An exposed β-strand poses a particular chemical problem: its backbone amides and carbonyls need hydrogen-bond partners, while its side chains offer a patchwork of greasy and polar surfaces. The site here, near the N-terminus of an acyltransferase from the Terrabacteria group, presented such a strand along with neighboring loops and a short hydrophobic stretch. All structures and effects on binding below were computed, and none was measured.

Target sequence: MSEAIISNLAADPDAIVVGQNSHIRGQLLTYGHGGQITIGDWCYVGARSELWSMESISIGDRVLIAHDVNIHDGTAHSRVAAERHRHFRHIVERGHPTTAKQLPGVFSSAIVIEDDVWISFGVTILKGVTIGQGSIIAAGSVVTKDVPPQTLYRCQISPILTPLSAVLQPGQLT

Starting minibinder, 66 residues: MLRPGDVFRFANMTITVLEVEDSSSPDPRARVEIRQDDDPPATYEATLRLDPDGRMIGLRIFYPDQ

Backbone model:
């Protein structure tokens, strides 16, 4: 079943812009405290894919985004348990926060996907990444770094086993 | 309250409500005409979410052939 879900939680009419001949079959969401999604012309966003922006997601022209892709330009919750609980409780009781001051420990950085990029299915793109023109992101990849233009990006998955005794510090990543 | 003839601007689209389905759902269901920029309008089944001030904050579009 094919459908699009568009959520503009700040009710800002300029927050989400979709160019001509672009087909959305996934979810576009901008948060109540901010966010911008711009999609150029002749793009496709596949089923169950999620573009969630609290800062900025810019997608050029002729970009193909397959199904089950996640593109999030921010961290969802604080690494501090009390702040994370407060955020969830606010959502349950009052809806999504409307200012960034209500979200300590949540960070964002713009994502840019340039023209002619192909993002295969099951890809995750993390905050602050720029994917250069014409690049291909292989299925199932997690993109944590900028990708130069005309580049095939793919991940080799290997387990990393770290004893807890070596990492008893507050979390290193959000 | 959602009514036939209501017009919303949302995500560079103009959404015109053609027919409202009576629903106990928190998001009313309607048949809508959607015009994007200068393209010809098209009609879809959709659910709409409004904020307390009556502005549209959510739109779920159901495409035919599903």
């Amino acid at each position: 079943m094919s459908e699009a879900i568009i959520s503009n939680l700040a009710a800002d009419p300029d927050a989400i812009v979709v160019g001509q001949n672009s087909h959305i079959r996934g979810q576009l969401l901008t948060y109540g405290h901010g966010g911008q999604i711009t999609i150029g012309d002749w793009c496709y966003v596949g089923a169950r894919s999620e573009l969630w922006s609290m800062e900025s997601i810019s997608i050029g022209d002729r970009v193909l985004i397959a199904h089950d892709v996640n593109i999030h330009d921010g961290t969802a919750h604080s690494r501090v348990a009390a702040e994370r609980h407060r955020h969830f409780r606010h959502i349950v009781e009052r809806g999504h926060p409307t200012t960034a001051k209500q979200l300590p420990g949540v960070f964002s950085s713009a994502i840019v996907i340039e023209d002619d990029v192909w993002i295969s299915f099951g890809v995750t793109i993390l905050k602050g990444v720029t994917i250069g023109q014409g690049s291909i992101i292989a299925a199932g990849s997690v993109v944590t770094k900028d990708v130069p233009p005309q580049t095939l990006y793919r991940c080799q998955i290997s387990p990393i086993l770290t004893p807890l005794s070596a990492v008893l510090q507050p979390g290193q990543l959000t | 309250m959602l009514r036939p003839g209501d017009v919303f601007r949302f995500a560079n689209m103009t959404i015109t409500v053609l027919e409202v389905e009576d629903s106990s759902s928190p998001d009313p269901r309607a048949r809508v005409e959607i015009r994007q920029d200068d393209d010809p309008p098209a009609t879809y089944e959709a659910t709409l979410r409004l904020d307390p001030d009556g502005r549209m904050i959510g739109l779920r579009i159901f495409y035919p052939d599903q």

The binder's fifth strand paired with the target's backbone, matching binder Ile57, Leu59, Ile61 and Tyr63 to target Asn8, Ile6, Ala4 and Ser2. Binder residues 10–12 and Gln36 reached toward target Ile6, Asn8 and Ile16–Gly19. Each trial mutated the incumbent, meaning the best binder so far, and was compared with it.

Trial 1 combined Asp38→Lys and Leu59→Phe, and came out behind in the prediction. Loop residue Asp38 had only grazed target Gln20, while Leu59 had paired with target Ile6. The mutant could not be placed reliably on the target, so its contacts offered no explanation. Both mutations were dropped.

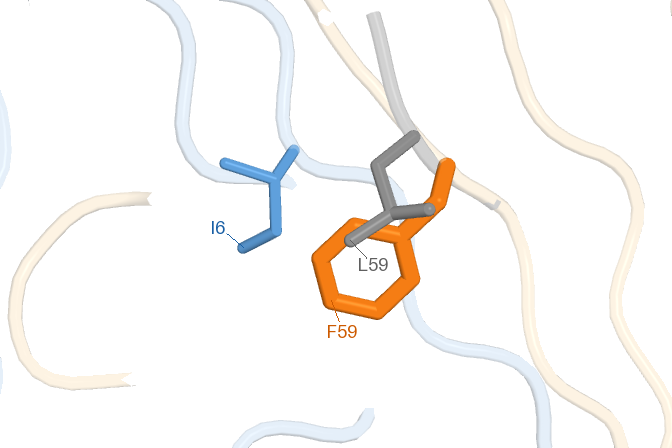
Leu59→Phe near target Ile6, with the old side chain gray, the new one orange and target residues blue, as in every close-up. Here and below, any dashes link polar atoms that lie close in one sampled model; only those that persist from model to model count as bonds in the text.

Trial 2 tested Gly58→Glu, and computed binding went up. Glycine, in the pairing strand, had hardly reached target Ile6 and Ser7. Glutamate lay against target Ile5 and Ser7 and hydrogen-bonded to the serine, probably making use of both its aliphatic stem and its polar tip. This became the incumbent.

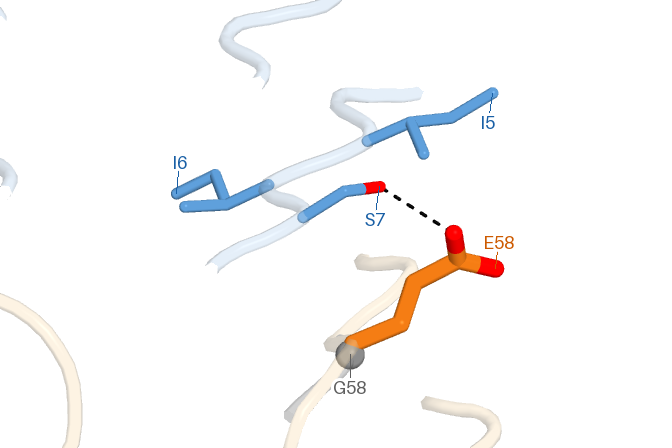
Gly58→Glu with target Ile5, Ile6 and Ser7.

In trial 3, Phe10→Trp with Ile57→Arg gave a large predicted loss. Tryptophan, in the first strand, still touched target Ile6 and Asn8. Arginine kept the pairing and added a hydrogen bond to target Leu9's backbone, but gave up isoleucine's contact with target Ala11. Binder Ala11 and Asn12 also lost their contacts with target Ile16 and Val17, so extra bulk may have displaced that loop. Neither mutation was kept.

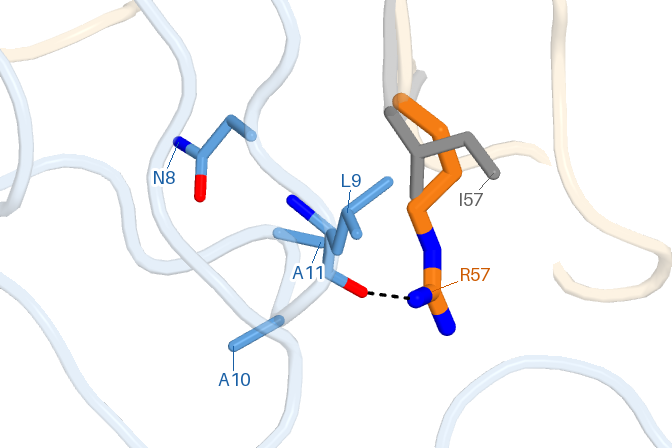
Ile57→Arg with target Asn8, Leu9, Ala10 and Ala11.

Trial 4, Ile61→Ala, was predicted to destabilize the complex and was discarded. The backbone bond to target Ala4 survived, but binder Tyr63 lost side-chain contact with target Ser2 and Glu3, even as binder Asp65 gained hydrogen bonds to Ser2. Isoleucine's β-branched side chain, which favors strands, may have helped hold this segment in shape.

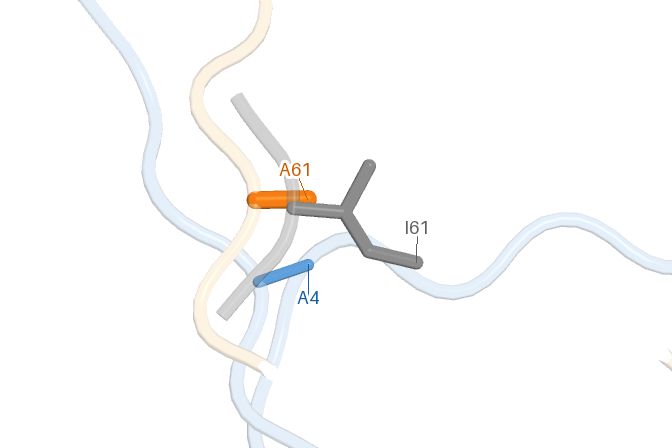
Ile61→Ala opposite target Ala4.

Computed binding went down in trial 5, with Arg9→Lys and Arg55→Val. Position 9 had no persistent target contact either way. Loop residue Arg55 had rested against target Ala11, which the shorter valine scarcely reached, and binder Asp65 lost a hydrogen bond to target Met1. Lost reach was a plausible cause, and the incumbent stayed.

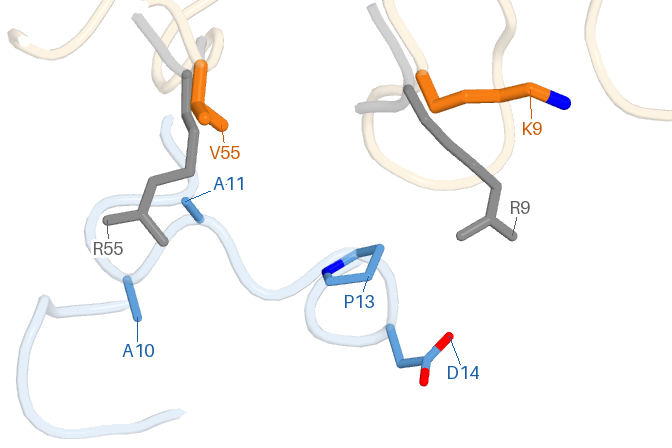
Arg55→Val and Arg9→Lys with target Ala10, Ala11, Pro13 and Asp14.

Trial 6 shortened a third-strand side chain by Gln36→Asn, and the prediction was essentially unchanged. Both amides hydrogen-bonded to the backbone of target Val18 and Gly19, suggesting that either length could serve. Glutamine was retained.

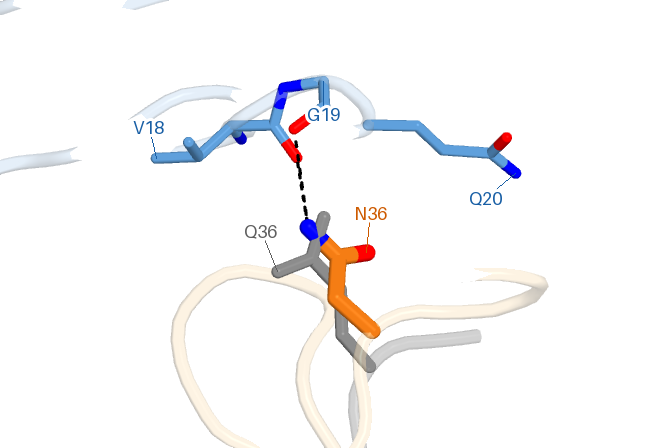
Gln36→Asn with target Val18, Gly19 and Gln20.

Trial 7 brought together Ala11→Lys, Ile61→Leu and Asp65→Trp, for a predicted loss. Lysine traded contact with target Ile16 for Val17 and a backbone bond to Pro13. Leucine added contacts with target Glu3 and Ala4, but tryptophan abandoned aspartate's hydrogen bond to target Met1, and binder Tyr63 unpaired from target Ser2. The end of the strand may have frayed. All three were dropped.

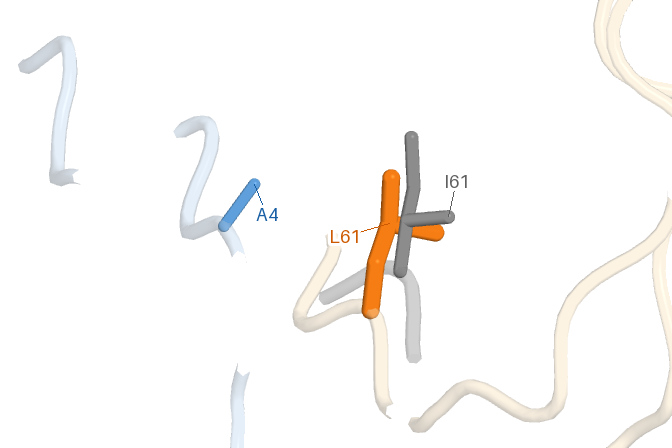
Ile61→Leu beside target Ala4.

Met56→Leu with Ile61→Ala, trial 8, came out behind in the prediction and was set aside. Loop position 56 only brushed target Ala11 with either residue, and position 61 still paired with target Ala4. These contacts did not explain the result, though the alanine alone had already fallen behind.

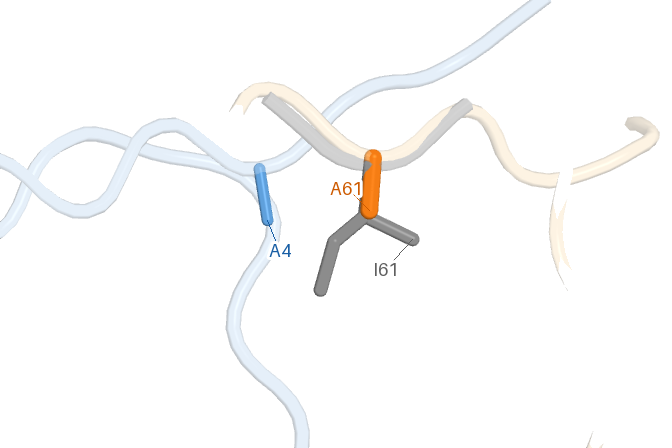
Ile61→Ala next to target Ala4.

In trial 9, Asn12→Leu and Asp51→Glu sent computed binding sharply down, and neither was kept. Loop residue Asn12 had touched target Val17 and hydrogen-bonded to the backbone of Ile16 and Val18, whereas Asp51 had only skimmed target Ala11. No trustworthy arrangement of the mutant complex emerged. Leucine's lack of a polar side chain was a reasonable but unproven suspect.

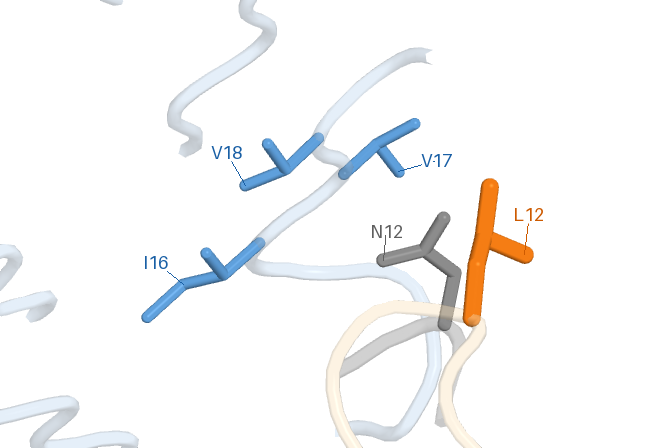
Asn12→Leu with target Ile16, Val17 and Val18.

Trial 10, Gln36→Arg, finished about level in the prediction. Arginine replaced the hydrogen bonds to target Val18 and Gly19 with side-chain contact on Val18 and a bond to target Ser22's backbone. The position seemed to accept different hydrogen-bond donors, and glutamine again stayed.

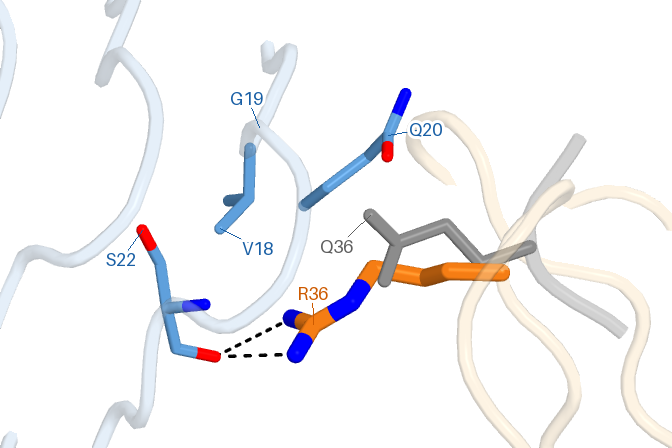
Gln36→Arg with target Val18, Gly19, Gln20 and Ser22.

Trial 11 paired Thr47→Ile with Glu58→Lys and was predicted to stabilize the complex. Position 47, in the fourth strand, had no lasting target contact before or after. Lysine lost the hydrogen bond to target Ser7 and only grazed the strand. Meanwhile binder Ala11 shifted from target Ile16 to Val18, and Asn12 moved its hydrogen bonding from Val18 to target Gly19 and Ser22. That rearrangement, or isoleucine's preference for strands, might have helped, but the contacts gave no clear answer. Both mutations were carried forward.

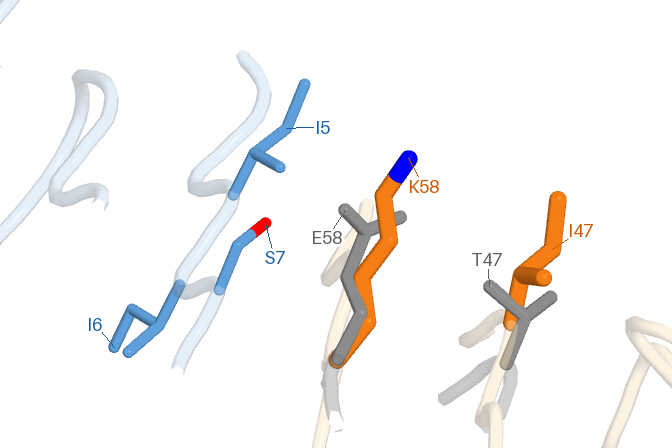
Glu58→Lys and Thr47→Ile with target Ile5, Ile6 and Ser7.

Trial 12 introduced Met13→Trp, Asp27→Arg and Lys58→Glu, yielding a predicted gain. In the second strand, methionine had hardly met target Ile6, whereas tryptophan lay against both Ile6 and Val18, plausibly covering more hydrophobic surface. Glutamate recovered its contacts with target Ile5 and Ser7, and the binder's 11–12 loop returned to target Ile16 and Val17. Loop position 27 remained outside the interface. Credit could not be divided, and all three entered the incumbent.

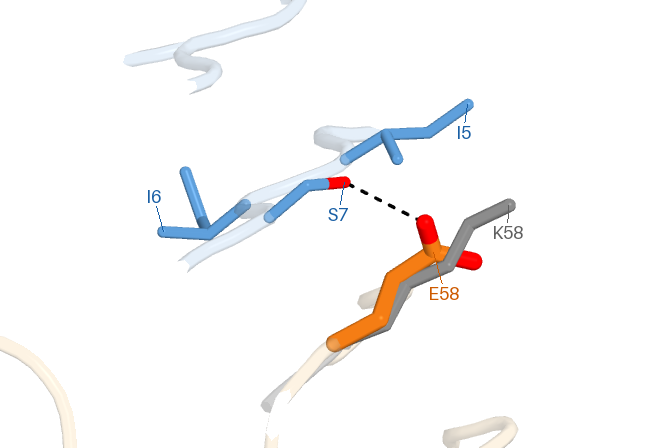
Lys58→Glu with target Ile5, Ile6 and Ser7.

Phe10→Met with Tyr63→Phe, trial 13, came out ahead in the prediction, and both were adopted. Methionine kept the contacts with target Ile6 and Asn8. Phenylalanine preserved those with target Ser2, Glu3 and Arg25 and added Ala4, while binder Arg60 settled closer against Glu3. Although binder Asn12 lost its backbone bond to target Ile16, a flexible chain at 10 or a less polar ring at 63 may have fitted better.

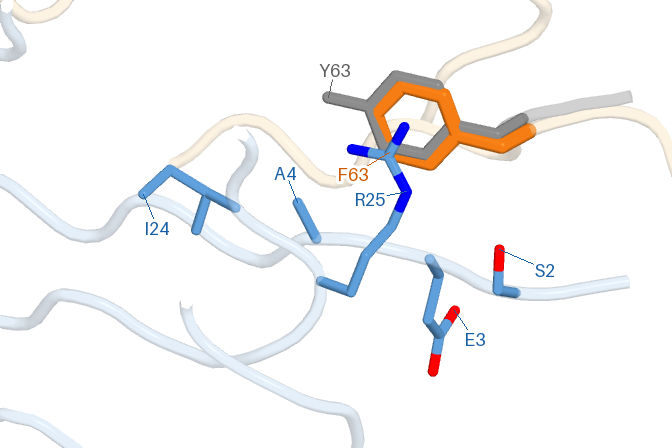
Tyr63→Phe with target Ser2, Glu3, Ala4, Ile24 and Arg25.

Trial 14, Met10→Tyr and Asp65→Asn, was predicted to destabilize the complex strongly. Tyrosine added a hydrogen bond to target Asn8's backbone, but binder Asn12 lost target Val17, as it had in the Trp10 design. Asparagine still hydrogen-bonded to target Met1 but no longer nestled against it. Crowding at 10 was one possible cause, and the pair was dropped.

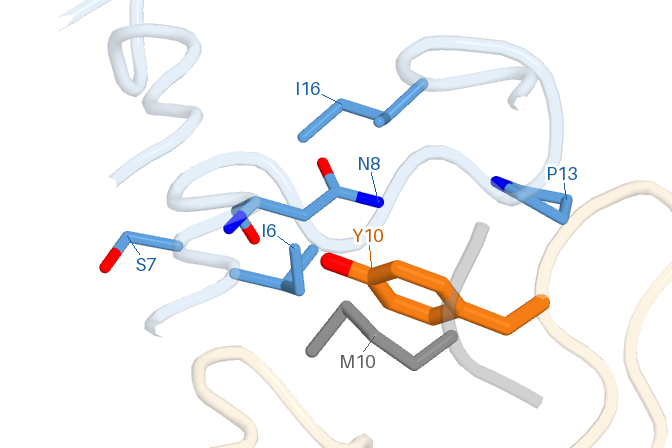
Met10→Tyr with target Ile6, Ser7, Asn8, Pro13 and Ile16.

Asp39→Glu, in trial 15, left computed binding about the same and was not adopted. Both acids sat at the interface's fringe, in a loop just brushing target Gln20. Binder Asp37 lost its hydrogen bond to Gln20, apparently at little cost.

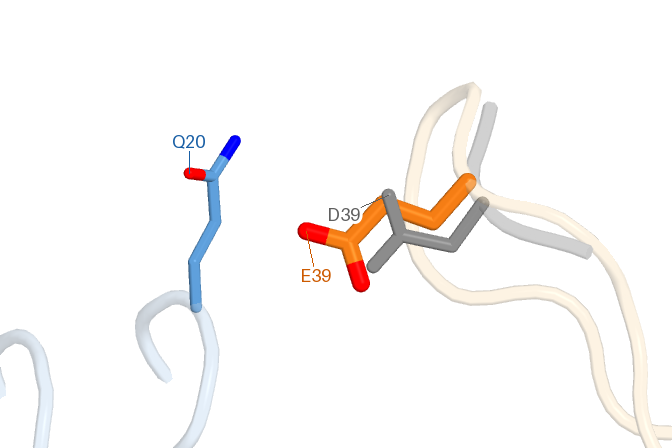
Asp39→Glu near target Gln20.

Trial 16 combined Glu58→Gln, Arg60→Met and Asp65→Glu, and computed binding went down. Glutamine kept the hydrogen bond to target Ser7, and glutamate kept that to target Met1, each with less surrounding contact. Methionine still touched target Ile5 but could not replace arginine's salt bridge to target Glu3, a likely contributor. The incumbent stood.

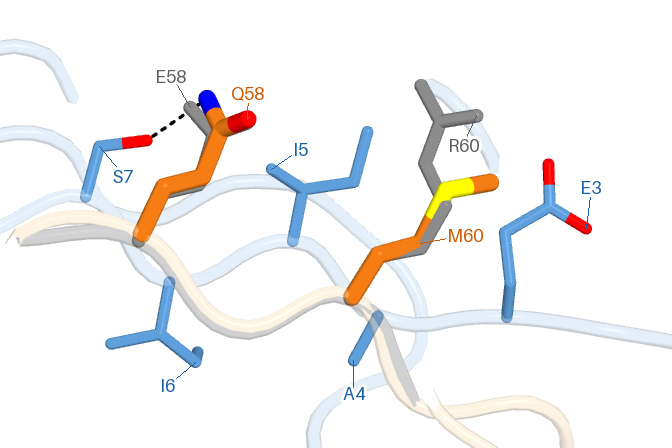
Glu58→Gln and Arg60→Met along target Glu3 through Ser7.

In trial 17, Met10→Phe, Asn12→Gly and Phe63→Tyr produced a predicted loss and were discarded. Phenylalanine touched the same target residues as methionine, but tyrosine lost target Ala4. Glycine gave up the hydrogen bond to target Val18 and only skimmed Ile16 and Val17. Undoing trial 13 and removing the loop's amide could each have mattered.

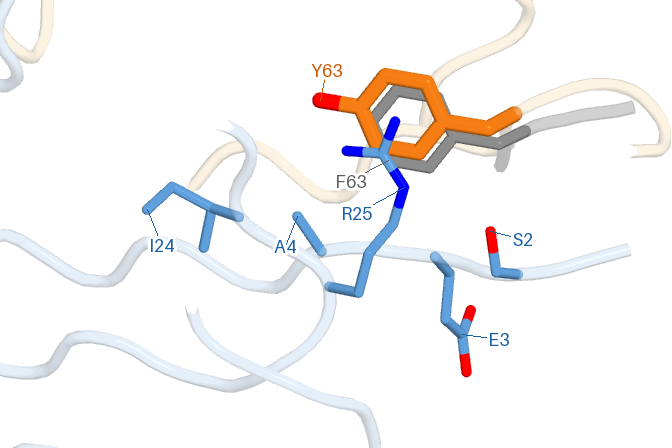
Phe63→Tyr with target Ser2, Glu3, Ala4, Ile24 and Arg25.

The best design overall came from trial 13. It carried Phe10→Met, Met13→Trp, Asp27→Arg, Thr47→Ile, Gly58→Glu and Tyr63→Phe, had a confidently modelled interface, and came out far ahead of the start in the prediction.

Final sequence: MLRPGDVFRMANWTITVLEVEDSSSPRPRARVEIRQDDDPPATYEAILRLDPDGRMIELRIFFPDQ

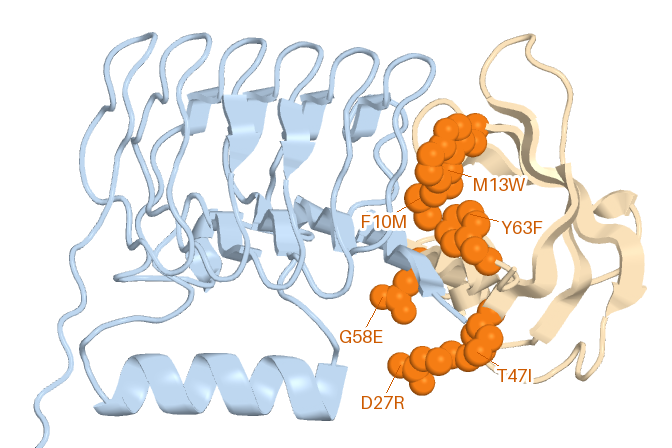
The whole final complex, with the target pale blue, the binder pale orange and side chains that differ from the start as orange spheres.

For this target, the predictions favored an intact strand pairing through binder positions 57, 59, 61 and 63, with isoleucine at 61. Glutamate at 58 beat glycine on its own by the computed comparison and reached target Ile5 and Ser7, although lysine also appeared in an improved design. Other preferences rested on combined mutations: Arg60 opposite target Glu3, Phe63 near target Ala4 and Arg25, Asp65 at target Met1, and Arg55 against target Ala11. Around target Ile6 and Ile16–Val18, the favored arrangement was flexible Met10, small Ala11, hydrogen-bonding Asn12 and aromatic Trp13. Position 36 accepted several polar donors, and 39 took either acid.

The clearest thing to avoid was alanine at 61. The predictions also argued, less directly, against tryptophan or tyrosine at 10, arginine at 57, phenylalanine at 59, and losing the amide at 12 or the positive charge at 60.